The target was a Cro/CI family transcriptional regulator from Gammaproteobacteria. The site addressed by the binder, a helical miniprotein of 73 residues, was a mostly helical surface with a hydrophobic patch bordered by charged and polar side chains.

Target sequence: MNTKQLKRAIFLAGGQTNLAKQVGLSQPYIWNWLNRDRCVPAEFVIPVCKATDWEVTPNQLRPDIYPNQSDGIPTKKSGKAA

Starting binder sequence: SMTPIERFSKEIRKIAAKLVEKKDYAGAFRVMRKYADQISLRPIYDAASGNEDLIEVILDFALEMEEERRRNQ

Predicted structure:
């Protein structure tokens, strides 16, 4: 379990309330992920990564779901064809 | 060119980073907390790239400040 990357995602998004807003939730959900569950639910991994402009990757949050470093990252951001 | 506030923030970041390097985390927190309203934490985070101990101090400090503000409201 890697709560360090969730802390990083919270910081990059501008705080727990700002992250919650960006993923369509309220702040207590983010607090529970960090302090109670100690993980990000599978369905919110991509929305959280997107909120950090992909500075935090799906592999960093949930390596059990996204085992490779580029898993879940849009190929369009890497500059291949539009 | 750097504004006076940006230069001041850079100097505070240097002081905090040196305290973390010497494992004086309480001192680093005290310096960052004293000037938190005057500086952004993002440039400090960016400058800490590759220093995992300093990054963790910054992340924990940001969470403490957020929780402190919520408790005081």
């Amino acid at each position: 379990m890697n709560t360090k990357q969730l802390k990083r995602a919270i910081f990059l998004a501008g705080g727990q309330t700002n992250l919650a807003k960006q993923v369509g939730l309220s702040q207590p959900y983010i607090w529970n992920w960090l302090n109670r569950d100690r993980c990000v639910p599978a369905e919110f991994v991509i929305p959280v990564c997107k909120a950090t402009d992909w500075e935090v990757t799906p592999n960093q949050l949930r390596p059990d779901i996204y085992p490779n470093q580029s898993d879940g990252i849009p190929t369009k951001k890497s500059g291949k064809a539009a | 060119s750097m504004t006076p506030i940006e230069r001041f923030s850079k100097e505070i970041r240097k002081i905090a980073a040196k305290l973390v390097e010497k494992k004086d985390y309480a001192g680093a927190f005290r310096v960052m907390r004293k000037y938190a309203d005057q500086i952004s934490l993002r440039p400090i985070y960016d400058a800490a790239s590759g220093n995992e101990d300093l990054i963790e101090v910054i992340l924990d400090f940001a969470l403490e400040m957020e929780e402190e503000r919520r408790r005081n409201q």

The target's I10, F11, L12 and L34 supplied the hydrophobic surface, and its K4, K7, R8 and E55 the charges. The binder's third and fourth helices met around target F11, and the fourth continued toward target G15, Q16, Q27 and W31.

Every structure and outcome here reflects a computer prediction of the interface, and none was measured in a lab. Each trial made two replacements in the best design so far, called the baseline, and was judged against it.

The first trial changed E to Y at position 52 and L to Q at position 59, both in the binder's fourth helix. E52 had formed a salt bridge with target K4, while L59 had rested against target K7, R8 and F11. The variant underperformed badly in silico, and no reliable binding arrangement emerged. A polar amide probably suited the surface around F11 poorly, although the lost charge may also have mattered.

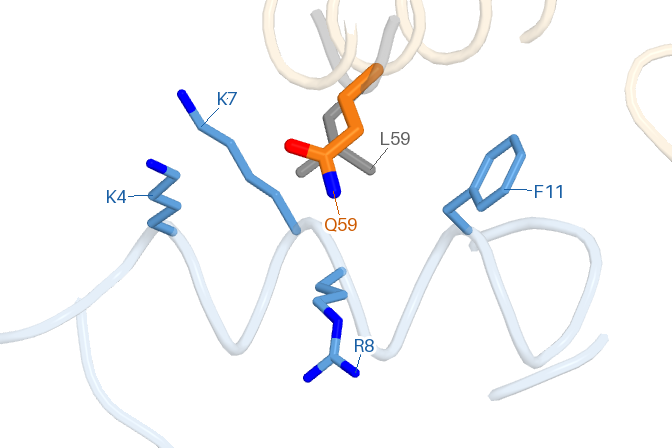
L to Q at position 59, overlaid on the baseline pose, with the old side chain gray, the new one orange and target K4, K7, R8 and F11 blue. These views use one predicted model apiece and draw its polar contacts as dashes; only those that persist from model to model count as bonds in the text.

In the third helix, the second trial replaced R with Y at position 42 and Y with V at position 45. R42 had touched target F11 and paired with target E55, and Y45 had touched target F11 and L12 while hydrogen-bonding to target R8. Predicted binding was far worse. The binder could not be placed with confidence, perhaps because tyrosine cannot form a salt bridge and valine lacks both reach and a hydroxyl.

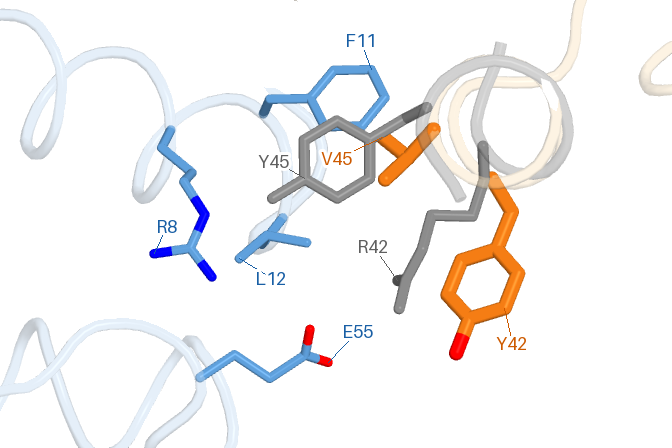
R to Y at position 42 and Y to V at position 45, overlaid on the baseline pose beside target R8, F11, L12 and E55.

The third trial combined E to D at position 56, a salt-bridge partner of target K4, with L to Y at position 59, which lay against target K7, R8 and F11. By the score, this design was far inferior. Its pose was uncertain, but the shorter acid may have fallen short of K4, or the aromatic ring may have crowded the space that leucine had filled.

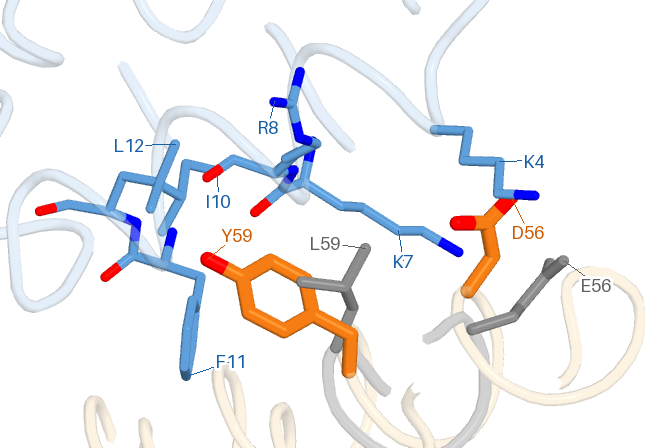
E to D at position 56 and L to Y at position 59, overlaid on the baseline pose near target K4, K7, R8 and F11.

Next came Y to E at position 45 and E to T at position 66. Y45 had contacted target R8, F11 and L12. E66, in the fourth helix, had lain against target G15 and Q16, hydrogen-bonding to the backbone and side chain of Q16. The pair underperformed by a wide margin in silico and gave no dependable pose. Plausible costs were a charge beside the hydrophobic patch and a threonine too short for glutamate's hydrogen bonds.

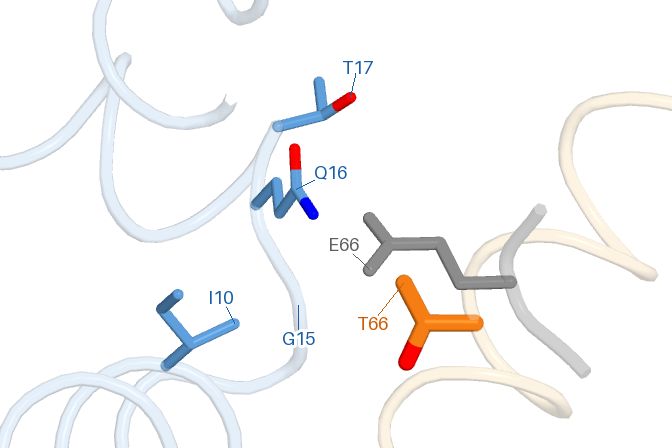
E to T at position 66, with target I10, G15, Q16 and T17.

The fifth trial changed L to D at position 41 and R to N at position 42. These third-helix neighbors had both touched target F11, and R42 had also paired with target E55. The variant was predicted to bind much worse, and its placement was unresolved. Two short polar side chains would probably cover the ring poorly, and neither offered E55 a positive charge.

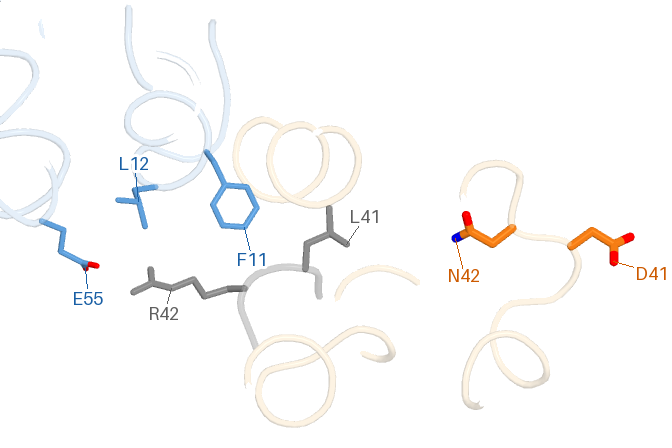
L to D at position 41 and R to N at position 42, overlaid on the baseline pose beside target F11, L12 and E55.

The sixth trial introduced E to A at position 21, in the first helix, and S to P at position 40, in a loop. Neither original residue had made consistent contact with the target. This design outperformed the start in silico and became the baseline.

The new residues also made no lasting contact. Elsewhere, binder E56 gained a salt bridge with target K7, and binder Y45 lost touch with target L12. These shifts do not clearly explain the result. Alanine favors helices and proline restricts loops, so either might have steadied the fold.

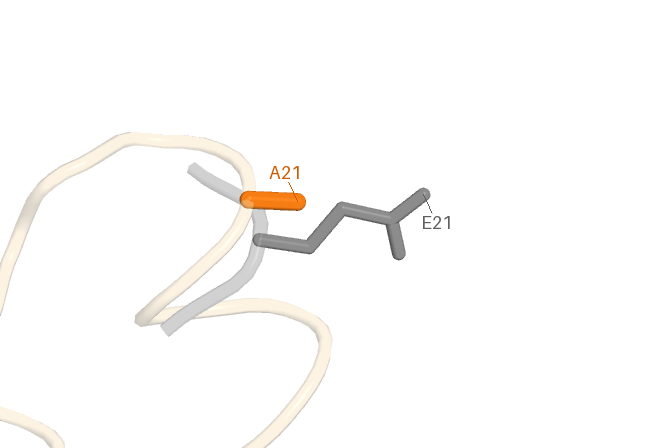
E to A at position 21, with the earlier binder overlaid on the new pose and no target residue near enough to draw.

On this baseline, the seventh trial changed Y to K at position 45 and E to Q at position 66. Y45 had contacted target R8 and F11, while E66 had touched target G15 and hydrogen-bonded to target Q16 and the backbone of T17. The result was far inferior by the score, with no trustworthy pose. Lysine may have been repelled by R8, and glutamine, though similar in size to glutamate, is a weaker hydrogen-bond acceptor.

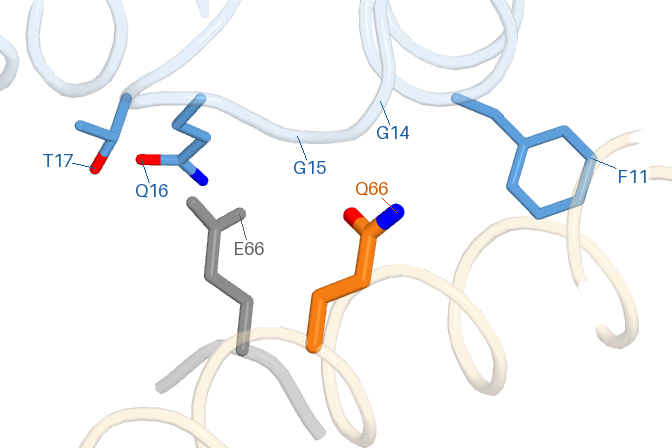
E to Q at position 66, with target F11, G15, Q16 and T17.

The eighth trial tested Y to M at position 45, beside target R8 and F11, and E to K at position 66, beside target G15, Q16 and T17. Binding was predicted to be much worse, and no contacts could be assigned reliably. Methionine kept hydrophobic character without the ring or hydroxyl, while lysine put a hydrogen-bond donor where an acceptor had been. Either could have been responsible.

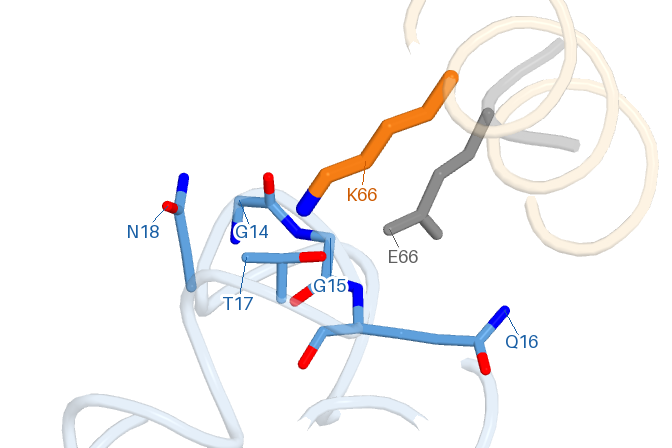
E to K at position 66, overlaid on the baseline pose near target G15, Q16, T17 and N18.

In the ninth trial, Y to V at position 45 accompanied L to E at position 63. Y45 had engaged target R8 and F11, and L63, in the fourth helix, had nestled among target K7, I10, Q16 and L34. The variant underperformed severely in silico and had no well-defined pose. Shrinking one side chain and charging another probably removed too much hydrophobic contact.

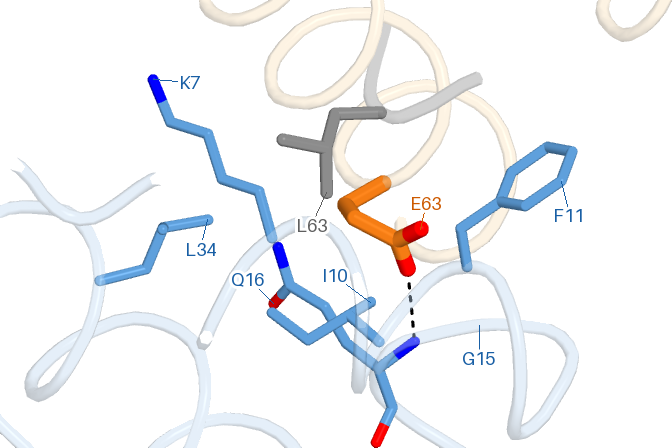
L to E at position 63, with target K7, I10, F11, Q16 and L34.

The tenth trial changed R to I at position 42 and D to E at position 60. R42 had contacted target F11 and E55, while D60 had formed a salt bridge from the fourth helix to target K7. By the score the design was greatly inferior, and its position on the target was uncertain. Isoleucine could not pair with E55, which seems a likely cost, but the longer acid may also have fitted poorly.

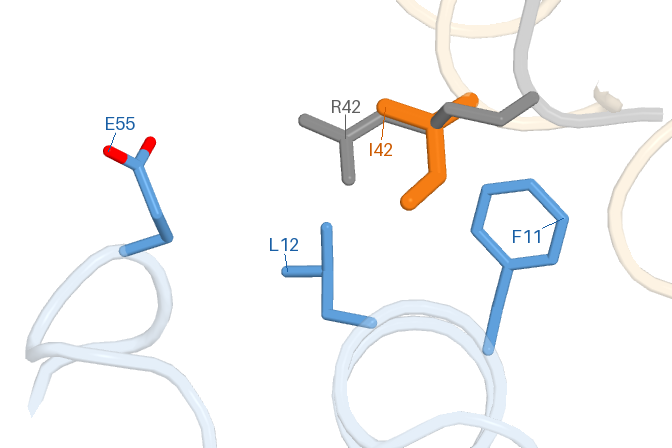
R to I at position 42, with target F11, L12 and E55.

Y to F at position 45 and E to K at position 66 made up the eleventh trial. The tyrosine had touched target F11 and hydrogen-bonded to target R8, and the glutamate had engaged target G15, Q16 and T17. The variant was predicted to bind far worse and gave no convincing pose. Keeping the ring was not enough in this pairing, though the effect of losing the hydroxyl could not be separated from that of the charge reversal.

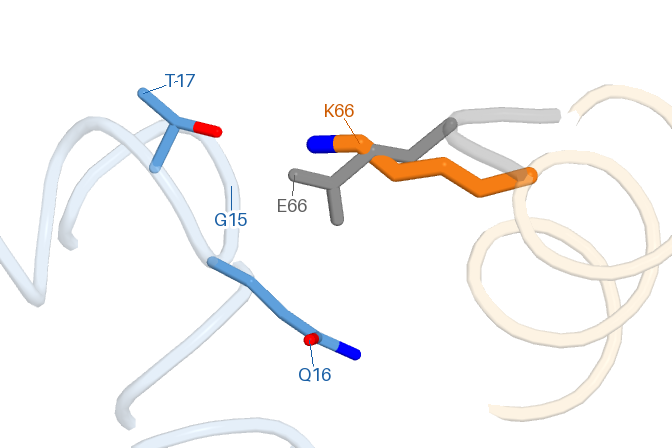
E to K at position 66, with target G15, Q16 and T17.

The twelfth trial paired L to A at position 59, which had touched target K7, R8 and F11, with E to K at position 66, which had faced target G15, Q16 and T17. It underperformed heavily in silico, leaving the interface unresolved. Alanine may have left a gap beside F11, and lysine probably could not reproduce glutamate's hydrogen bonds.

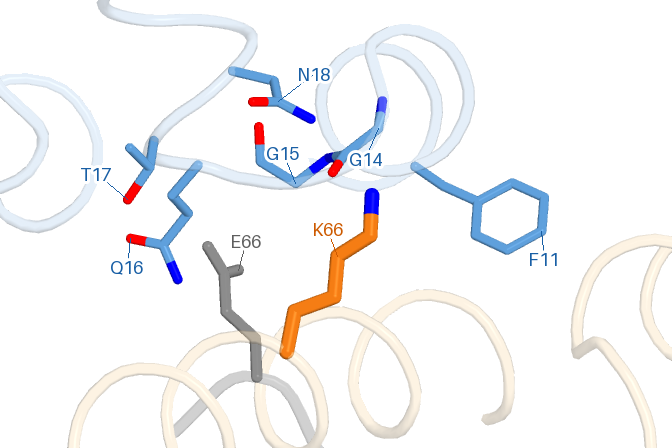
E to K at position 66, overlaid on the baseline pose near target F11, G15, Q16 and T17.

The thirteenth trial changed F to K at position 29 and L to V at position 59. F29, in the second helix, had no regular target contact, whereas L59 had lain against target K7, R8 and F11. The design was superior by the score, and both replacements joined the baseline.

V59 kept the same partners, and K29 stayed off the interface. Binder Y45 regained target L12 and binder L63 reached target F11. Meanwhile, binder E52 lost its salt bridge and hydrogen bond to target K4, and binder E56 its bridge to target K7. A smaller hydrophobic side chain may have let its neighbors settle onto the patch, although K29 could have contributed through the fold.

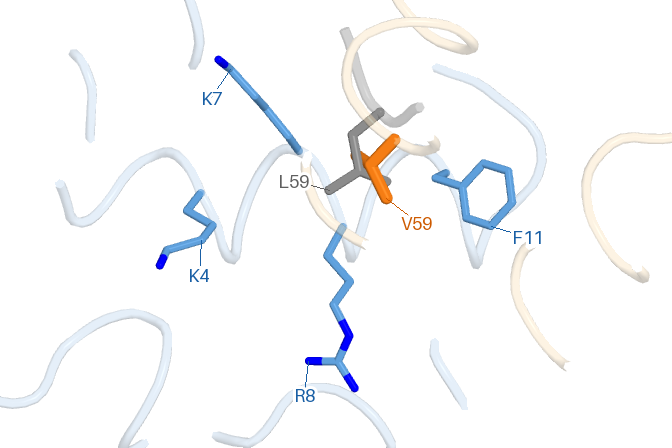
L to V at position 59, with target K4, K7, R8 and F11.

The fourteenth trial made two fourth-helix replacements, E to Q at position 56 and E to D at position 67. E56 had rested on target K4, and E67 had only grazed target W31. Predicted binding was worse than for the baseline.

Q56 still touched K4, while D67 brushed target Q16. Binder I58 gained contact with target F11, binder L63 traded F11 for target L34, and binder E66 gained a hydrogen bond to Q16. The contacts offer no clear explanation, though removing a negative charge near the target's lysines may have hurt.

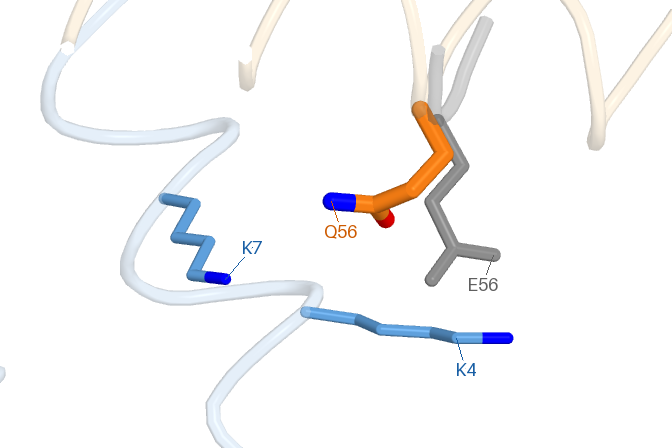
E to Q at position 56, with target K4 and K7.

In the fifteenth trial, the replacements were Y to I at position 45 and V to D at position 59. Both original residues had contacted target R8 and F11, with Y45 also reaching target L12 and V59 target K7. This variant was far inferior by the score and could not be positioned reliably. Despite the positive charges nearby, aspartate was probably costly to bury against F11, and isoleucine had no hydroxyl to offer R8.

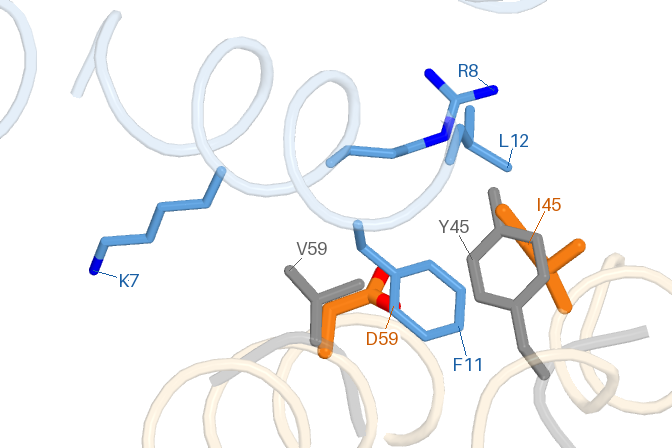
Y to I at position 45 and V to D at position 59, overlaid on the baseline pose beside target K7, R8, F11 and L12.

The sixteenth trial changed L to P at position 41 and R to A at position 69. L41 had leaned on target F11, while R69, in the fourth helix, had no persistent target contact. The variant outperformed the baseline in silico and replaced it. P41 only skimmed F11, and A69 made no regular contact, so the contacts do not explain the gain. Proline is often tolerated near the start of a helix and alanine within one, so either may have helped the binder's shape.

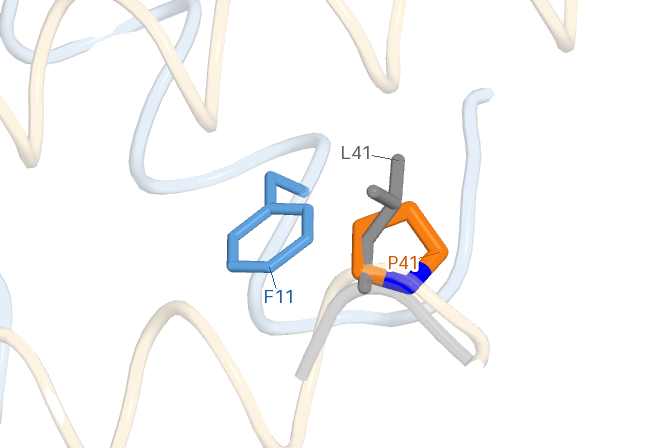
L to P at position 41, with target F11.

The seventeenth trial introduced E to P at position 67 and R to K at position 70, both in the fourth helix. E67 had lightly touched target W31, and R70 had rested against target Q27. The design was predicted to bind far worse.

P67 made no lasting contact, and K70 only grazed Q27 and W31. Binder E66 lost its packing against target G15 and Q16, while binder E68 met Q16 and binder R71 met W31. This shift suggests that proline distorted the helix, although the lysine may have contributed.

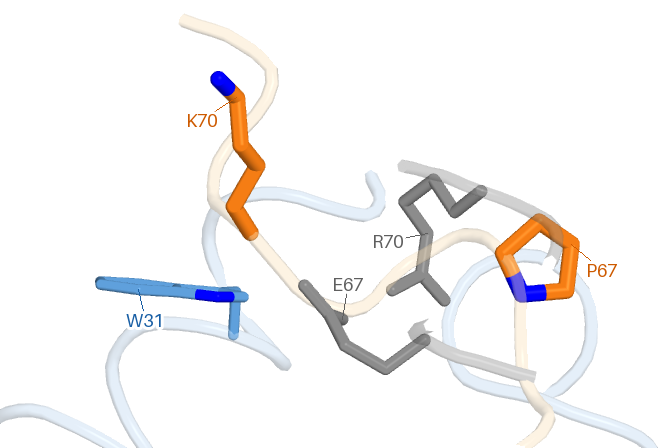
E to P at position 67 and R to K at position 70 near target W31, with the earlier binder overlaid on the new pose.

The best design overall came from the sixteenth trial. It carried E to A at position 21, F to K at position 29, S to P at position 40, L to P at position 41, L to V at position 59 and R to A at position 69. It far outperformed the start in silico, and its interface was predicted with confidence.

Final binder sequence: SMTPIERFSKEIRKIAAKLVAKKDYAGAKRVMRKYADQIPPRPIYDAASGNEDLIEVIVDFALEMEEEARRNQ

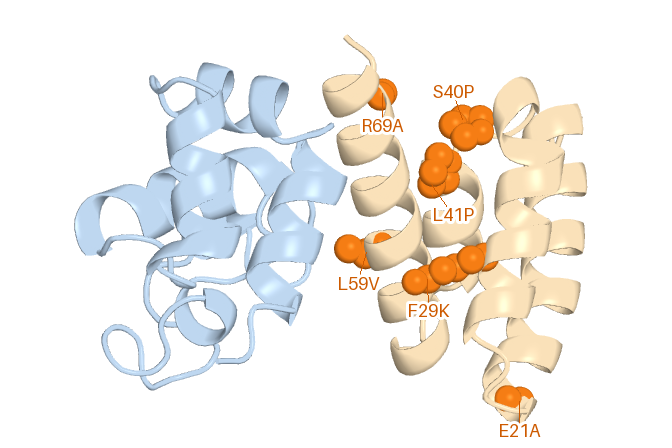
The whole final complex, with the target pale blue, the binder pale orange and side chains that differ from the start as orange spheres.

The predictions favored a binder that surrounded target F11 with nonpolar surface and matched the polar groups around it. On the binder, that meant a modest aliphatic side chain at position 59, valine in the best design, alongside A62 and L63. Binder R42 and Y45 each did two jobs, covering F11 while engaging target E55 and R8, respectively. Binder D60 paired with target K7, and E66 hydrogen-bonded to the backbone of target Q16. At the edges, binder E56 and R70 rested on target K4 and Q27.

The predictions disfavored designs with polar, aromatic or very small residues at position 59, a charge at position 63, or proline at position 67, as well as every design that replaced R42, Y45 or E66. Because replacements always came in pairs, these preferences remain inferences. The favored designs kept the chemistry of the central contacts and mostly changed residues at or beyond the rim of the interface.